Supplementary Note: Sequential residue swaps in a minibinder against a NUDIX hydrolase

The target was a NUDIX hydrolase from the Terrabacteria group, and the binder was a 63-residue minibinder.

Target sequence: MGIEPWEVLDSKYLHERARVDICRVNGKTIEPVMLEFGTWVTIVAITKNKEVVLVRQYRHGVQKILLELPGGGVHQEETPLEAAKRELLEETGYTSDTFVQTGIVSPNPCNHNNQAVSFLALNAEKISEQNLDDTEEIQVSLKPLEEAVQWIKSGELLQSLHVSAFFFALSYMGFLD

Starting binder sequence: SLEEKAEKLIDKIKEAAEEDEGKGIMSPELVAEIDSVGRELRENGELELAKRVRKARRNFFMQ

Here is the predicted structure of the unmutated complex.
């Protein structure tokens, strides 16, 4: 007997993006809460001065202001690359002529159905002010790329998707053995 | 030889770095070659040469 997909007997939506599946596994019923999202993007944007474009914003799930990478959801009619360019520009005012897709991860495969696509944006430069939604409060900061491992090890950079994005970017640039 | 291939690649990366002048833009062809040669070096136990290739790559982006 190998690992088998669960049998889904029923699904009930609690909210637009949240459902409970009713599954039968080895004679038991389990009721996981599932979260439905489209593709997300995360951008490691590095300036000519070898600084990373970072943001700070409030995250209600942990009720803290976190240091994060820019990113967001891919719209129905755009590619992940187009979304990465748009999100970087909207949230930070930065742009780049060179985006490299560096990796893909699941946010949490236990209960999320989507992927987060990581990009490296090289030689980023600021060309405008932020263009934020009414519900967004985002502060931009630049920090030296050489300090990134310290942010990750200290827990200052807490978001796991962003830690993975740094792993992919550092690997691409030759920093990992 | 694999050693000669690695040394030529290191020189190619350094030359590309000079031509790039700090813009941080590496061609897809060079990226593919670095990945291929790096894998071959590791598979053949040439770990020190593999480290030198990675260092050249890192220096390209950090110049």
């Amino acid at each position: 007997m190998g690992i088998e997909p669960w049998e889904v007997l029923d699904s009930k939506y609690l909210h637009e993006r949240a459902r409970v599946d009713i599954c039968r596994v080895n004679g038991k019923t389990i009721e996981p809460v599932m979260l439905e999202f489209g593709t997300w993007v995360t951008i490691v944007a590095i300036t000519k001065n070898k600084e990373v474009v970072l943001v700070r914003q409030y995250r209600h799930g942990v009720q803290k202001i976190l240091l994060e990478l820019p990113g967001g959801g891919v719209h129905q009619e755009e590619t992940p690359l187009e979304a990465a360019k748009r999100e970087l520009l909207e949230e930070t005012g930065y742009t780049s002529d060179t985006f490299v897709q560096t990796g893909i991860v699941s946010p949490n495969p236990c209960n999320h159905n989507n992927q987060a696509v990581s990009f490296l944006a090289l030689n980023a430069e600021k060309i405008s002010e932020q263009n934020l939604d009414d519900t967004e409060e985002i502060q931009v900061s630049l920090k030296p790329l050489e300090e990134a491992v310290q942010w990750i090890k200290s827990g200052e950079l807490l978001q796991s998707l962003h830690v993975s994005a740094f792993f992919f970017a550092l690997s691409y640039m030759g920093f990992l053995d | 030889s694999l050693e000669e291939k690695a040394e030529k690649l290191i020189d190619k990366i350094k030359e590309a770095a000079e031509e790039d002048e700090g813009k941080g833009i590496m061609s897809p062809e060079l990226v593919a070659e670095i990945d291929s040669v790096g894998r071959e070096l590791r598979e053949n136990g040439e770990l020190e040469l593999a480290k030198r290739v990675r260092k050249a790559r890192r220096n390209f982006f950090m110049q």

All structures and binding effects described here were computed; none was measured in an experiment.

Round 1 made the swap R58M in the starting design, which served as the first baseline. R58M was predicted to reduce target engagement relative to the baseline. Arg58, in helix 3 of the binder, had shared a backbone-to-backbone hydrogen bond with the target's Met173, while its side chain hydrogen-bonded to the backbone of Gly174 and lay against Gly174 and Phe175. With Met58 the model gave no placement it could trust. Methionine is long enough to reach this area but cannot form the side-chain hydrogen bond, which may explain the loss. The baseline kept Arg58.

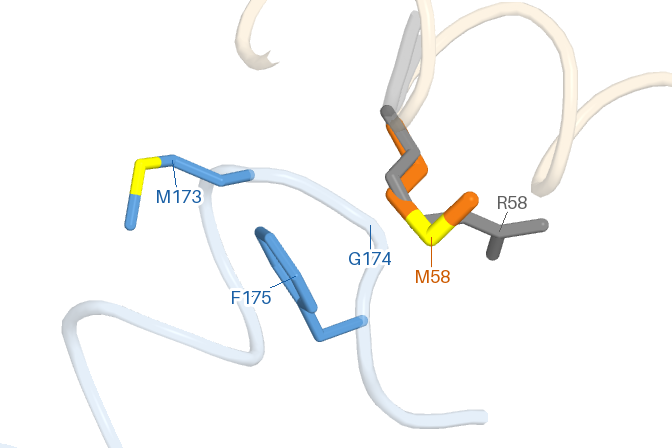
Close-up of R58M, with the old side chain in gray, the new one in orange and target residues Met173, Gly174 and Phe175 in blue. Dashes in these pictures mark polar contacts in a single prediction; the discussion ignores those that don't recur across predictions.

Round 2 made the swap R57H, also in helix 3. Due to R57H, the interaction was predicted to be undermined. The side chain of Arg57 had hydrogen-bonded to the backbone of the target's Tyr172 and rested on Met173 and Gly174. No reliable pose was obtained with His57, so its own contacts are unknown. Histidine is shorter than arginine and mostly uncharged at neutral pH, so it probably replaced that reach and charge poorly. Arg57 stayed in the baseline.

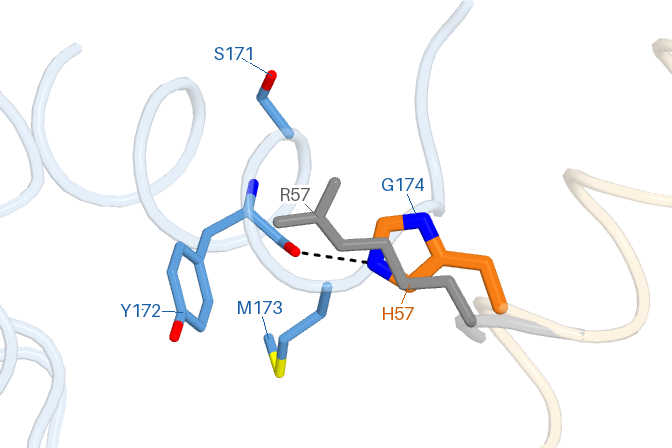
Close-up of R57H, with the old side chain in gray, the new one in orange and target residues Ser171, Tyr172, Met173 and Gly174 in blue.

Round 3 made the swap R54F, one helical turn before Arg58. Introducing R54F into the binder was predicted to lower its affinity for the target by a large margin. In the baseline, Arg54 had formed a salt bridge with the target's Asp177 and packed against it. The model could not place the Phe54 variant with confidence. Phenylalanine has no charge to pair with an aspartate, which is a likely reason for the drop. The baseline was unchanged.

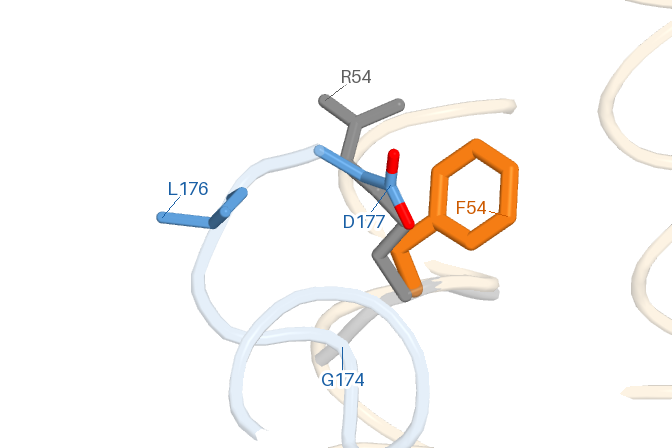
Close-up of R54F, with the old side chain in gray, the new one in orange and target residues Gly174, Leu176 and Asp177 in blue.

Round 4 made the swap M62Q, near the end of helix 3. After M62Q, the predicted affinity for the target was much lower. Met62 had nestled among the target's Lys50, Leu145 and Phe175, two of which are greasy residues. The modelled complex with Gln62 was too uncertain to assign contacts. Glutamine is close to methionine in length but polar, so the cost plausibly came from setting a polar group against Leu145 and Phe175. Met62 was retained.

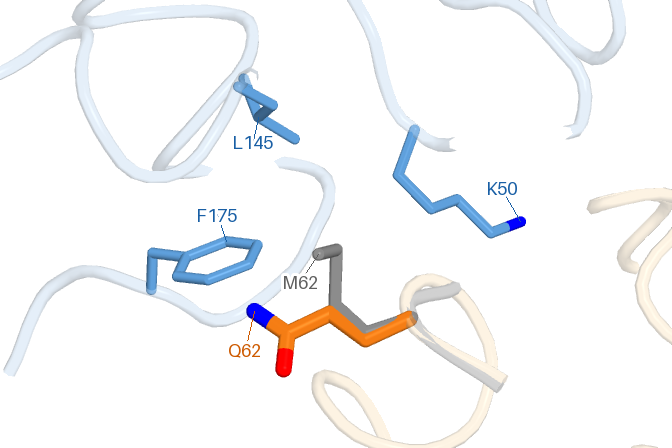
Close-up of M62Q, with the variant laid onto the earlier design's pose, the old side chain in gray, the new one in orange and target residues Lys50, Leu145 and Phe175 in blue.

Round 5 made the swap V31Q, in helix 2 of the binder. V31Q was predicted to reduce target engagement relative to the baseline. Val31 had a single contact, packing against the target's Tyr172. Once Gln31 was in place, the computed pose was no longer dependable. A polar side chain is probably a poorer partner than valine for the aromatic ring of Tyr172. Val31 remained.

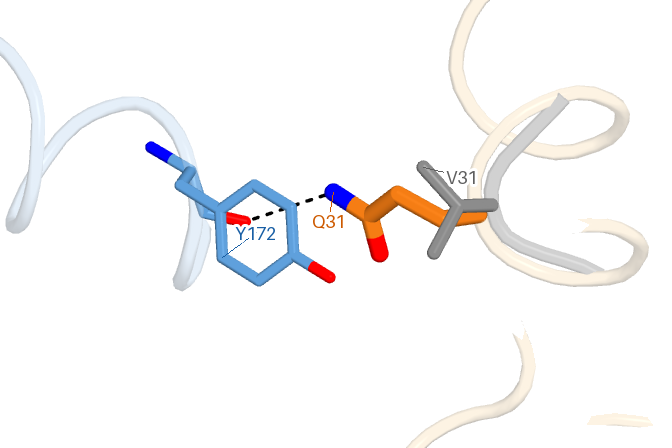
Close-up of V31Q, with the old side chain in gray, the new one in orange and target residue Tyr172 in blue.

Round 6 made the swap V31A at the same position. Due to V31A, the interaction was expected to be weakened. The contact at stake was again the one between Val31 and the target's Tyr172, and again the model did not commit to a pose. Alanine is nonpolar like valine but smaller, so it likely left less surface to cover the tyrosine. The baseline still carried Val31.

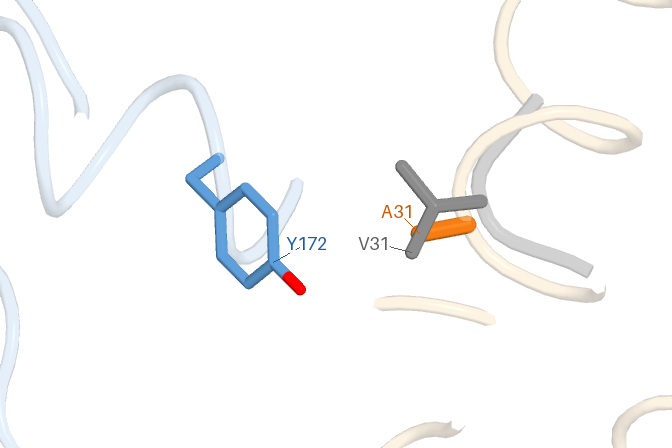
Close-up of V31A, with the old side chain in gray, the new one in orange and target residue Tyr172 in blue.

Round 7 made the swap I25K, in the loop that leads into helix 2. Introducing I25K into the binder was predicted to raise its affinity for the target by a large margin. Ile25 had made only marginal contact with the target's Thr98, whereas Lys25 packed against it. Lysine is longer than isoleucine and carries a charge, which probably suits the polar Thr98 better than a greasy side chain does. I25K was carried forward, and the new baseline had Lys25.

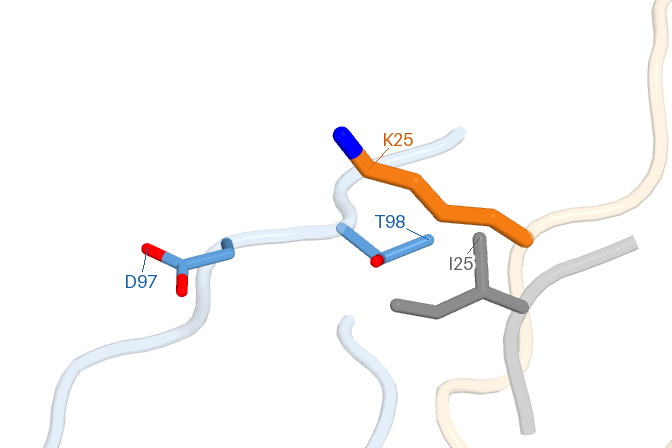
Close-up of I25K, with the old side chain in gray, the new one in orange and target residues Asp97 and Thr98 in blue.

Round 8 made the swap G22A, in the same loop. After G22A, the predicted affinity for the target was lower. Gly22 had sat at the edge of the interface, just touching the target's Asn123, and Ala22 held no lasting contact with the target. Even one added methyl group may be awkward here, since glycine gives a loop freedom that other residues restrict. The baseline kept Gly22 along with Lys25.

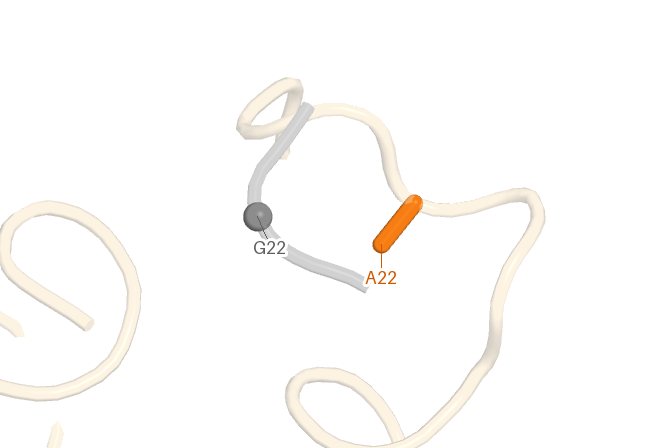
Close-up of G22A, with the old binder laid onto the new pose, the old residue in gray and the new one in orange; no target residue is close enough to be drawn.

Round 9 made the swap R54V, returning to the position of round 3. R54V was predicted to reduce target engagement relative to the baseline. Val54 still packed against the target's Asp177, but the salt bridge was gone, and the neighboring Arg58 lost its backbone-to-backbone hydrogen bond with Met173. Like phenylalanine, valine cannot pair with the aspartate's charge, which probably accounts for at least part of the loss. Arg54 stayed.

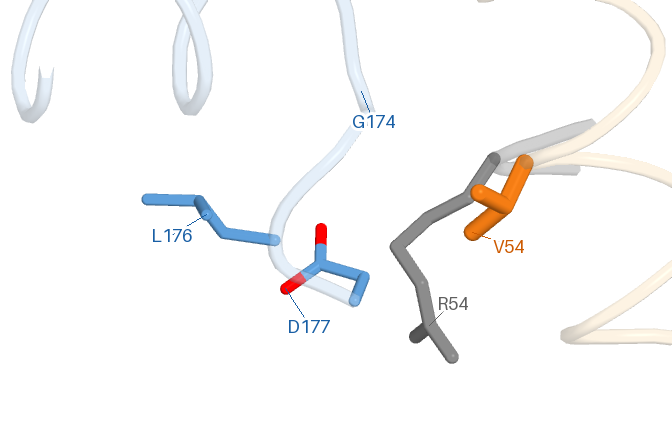
Close-up of R54V, with the old side chain in gray, the new one in orange and target residues Gly174, Leu176 and Asp177 in blue.

Round 10 made the swap R58L, at the position of round 1. Due to R58L, the interaction was predicted to be undermined. Leu58 kept the backbone-to-backbone hydrogen bond with the target's Met173 and the packing on Gly174 and Phe175. What disappeared was the side-chain hydrogen bond to the backbone of Gly174. Arg54 picked up a hydrogen bond to that same backbone and packed on Gly174, yet this did not make up the difference. The polar end of arginine, absent from both leucine and methionine, therefore seems to matter here. Arg58 was retained.

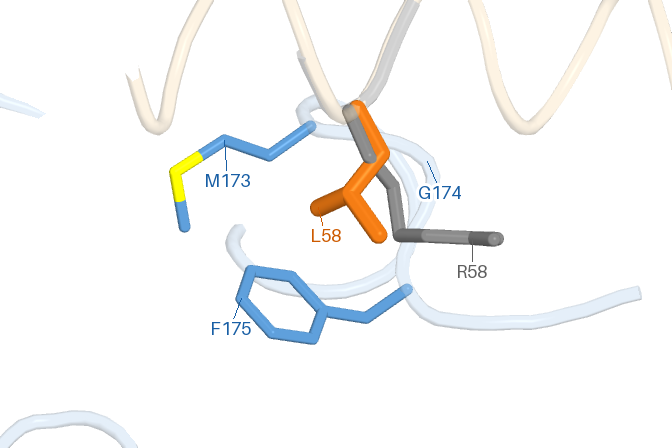
Close-up of R58L, with the old side chain in gray, the new one in orange and target residues Met173, Gly174 and Phe175 in blue.

Round 11 made the swap G22L, at the loop position of round 8. Introducing G22L into the binder was predicted to lower its affinity for the target. The slight touch between Gly22 and the target's Asn123 was lost, and Leu22 found no stable contact in its place. A bulky side chain brought no gain where a small one had also failed, which fits the idea that this spot favors glycine itself. The baseline did not change.

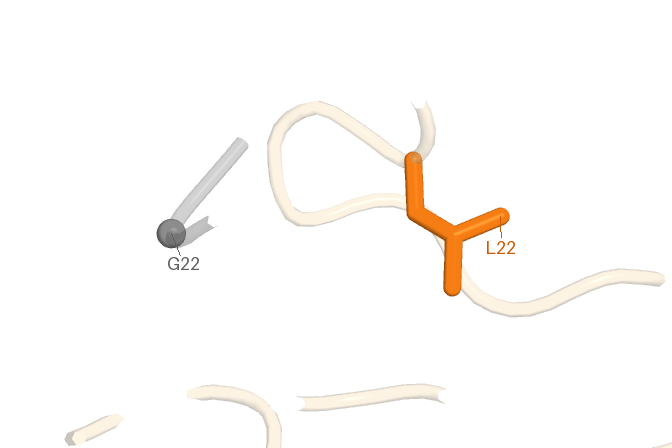
Close-up of G22L, with the old binder laid onto the new pose, the old residue in gray and the new one in orange; no target residue is close enough to be drawn.

Round 12 made the swap R57E, at the position of round 2. After R57E, the predicted affinity for the target was much lower. Arg57 had supplied a side-chain hydrogen bond to the backbone of the target's Tyr172 and packing on Met173 and Gly174, and the model offered no trustworthy arrangement for Glu57. Glutamate is shorter and reverses the charge, a more drastic change than histidine, and this may be why the predicted loss was larger. Arg57 remained.

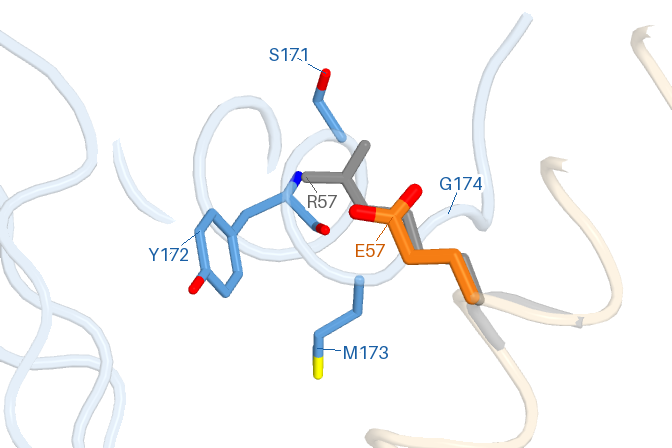
Close-up of R57E, with the variant laid onto the earlier design's pose, the old side chain in gray, the new one in orange and target residues Ser171, Tyr172, Met173 and Gly174 in blue.

Round 13 made the swap F61W, in helix 3. F61W was predicted to reduce target engagement strongly relative to the baseline. Phe61 had packed among the target's Leu122, Tyr172 and Met173, while its backbone hydrogen-bonded to Lys50. The pose computed for Trp61 was not reliable. Tryptophan is also aromatic but larger, so lack of room among these residues is a reasonable guess. Phe61 was kept.

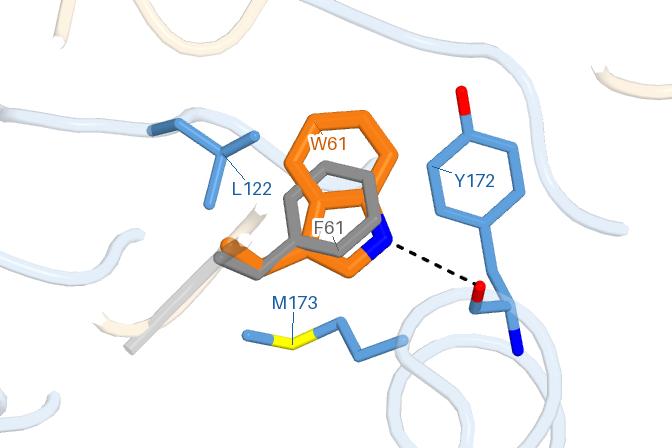
Close-up of F61W, with the old side chain in gray, the new one in orange and target residues Leu122, Tyr172 and Met173 in blue.

Round 14 made the swap V31F, at the helix 2 position of rounds 5 and 6. Due to V31F, the interaction was predicted to be severely undermined. Phe31 still packed on the target's Tyr172, and Arg54 gained packing on Gly174, but Arg58 lost its backbone-to-backbone hydrogen bond with Met173. The larger ring may have shifted the binder slightly, though the contacts alone do not fully explain so large a drop. Val31 stayed in the baseline.

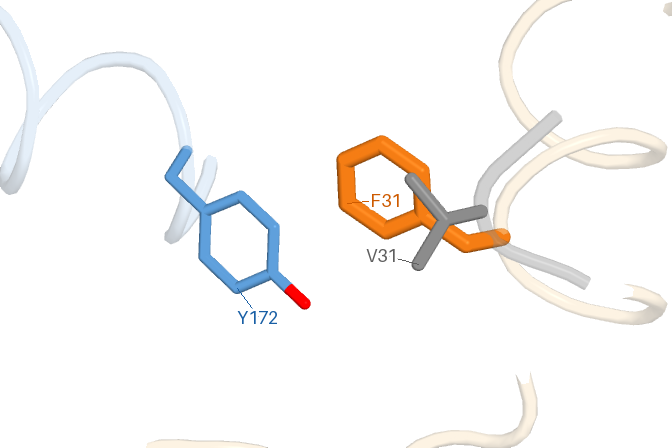
Close-up of V31F, with the old side chain in gray, the new one in orange and target residue Tyr172 in blue.

Round 15 made the swap G24L, in the loop beside Lys25. Introducing G24L into the binder was predicted to raise its affinity for the target. Gly24 had only grazed the target's Thr98 and Leu122, whereas Leu24 packed on Leu122 and Asn123. A greasy side chain meeting Leu122 is a likely source of the gain. G24L was carried forward, so the baseline now held both Leu24 and Lys25.

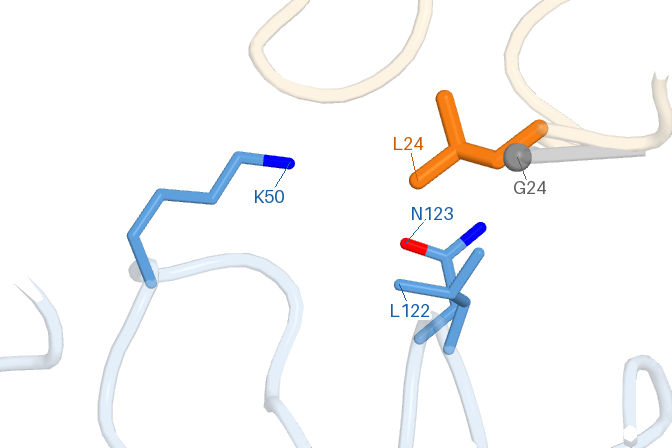
Close-up of G24L, with the old residue in gray, the new side chain in orange and target residues Lys50, Leu122 and Asn123 in blue.

Round 16 made the swap S36A, in helix 2. After S36A, the predicted affinity for the target was about the same. Neither Ser36 nor Ala36 held a steady contact with the target, so a small change of polarity there had little to act on. The baseline kept Ser36.

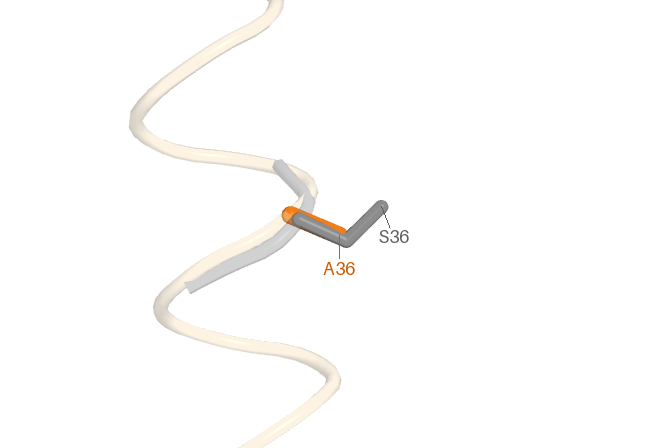
Close-up of S36A, with the old side chain in gray and the new one in orange; no target residue is close enough to be drawn.

Round 17 made the swap K55E, in helix 3. K55E was predicted to leave target engagement comparable to the baseline. Although it lies next to Arg54, residue 55 had no steady target contact as either lysine or glutamate, which probably explains why even a reversed charge made little difference. Lys55 was kept.

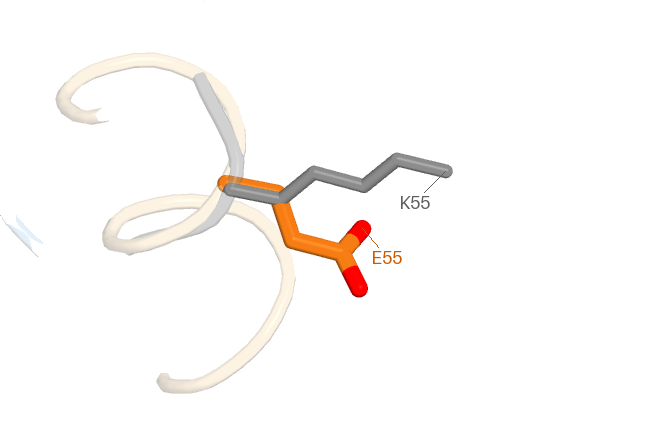
Close-up of K55E, with the old side chain in gray and the new one in orange; no target residue is close enough to be drawn.

The best design overall was therefore the starting binder with I25K/G24L, predicted to bind far better than the start.

Final binder sequence: SLEEKAEKLIDKIKEAAEEDEGKLKMSPELVAEIDSVGRELRENGELELAKRVRKARRNFFMQ

Its modelled interface was confident. In the loop, the backbones of Gly22 and Lys23 hydrogen-bonded to the target's Asn123 and Thr98, and the Lys25 side chain hydrogen-bonded to the backbone of Asp97.

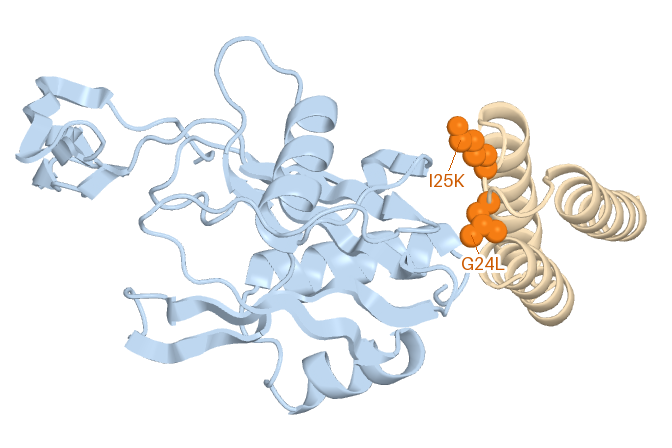
The whole final complex, with the target in pale blue, the binder in pale orange and the side chains that differ from the start, Leu24 and Lys25, as orange spheres.

Taken together, the predictions favor a binder that meets this target with one face of helix 3, supported by helix 2 and the loop before it. On helix 3, they favor arginine at 54, 57 and 58: at 54 a positive charge for the target's Asp177, and at 57 and 58 a long side chain that can hydrogen-bond to the backbones of Tyr172 and Gly174. Uncharged replacements at 54 and 58, and histidine or glutamate at 57, were all predicted to cost affinity. Phenylalanine is favored at 61 and methionine at 62, although only one alternative was modelled at each. On helix 2, position 31 favors valine against Tyr172, with polar, smaller and larger side chains all faring worse. In the loop, the predictions favor glycine at 22, a greasy leucine at 24 near Leu122, and a lysine at 25 near Thr98. Positions 36 and 55, which lie away from the contacts, appear tolerant of the swaps modelled there. The changes to avoid are those that remove arginine's charge or hydrogen bonds, put a polar group at 62, or crowd positions 31 and 61. Keeping a contact was not enough by itself: V31F, R54V and R58L all still packed on the target and were still predicted to bind less well.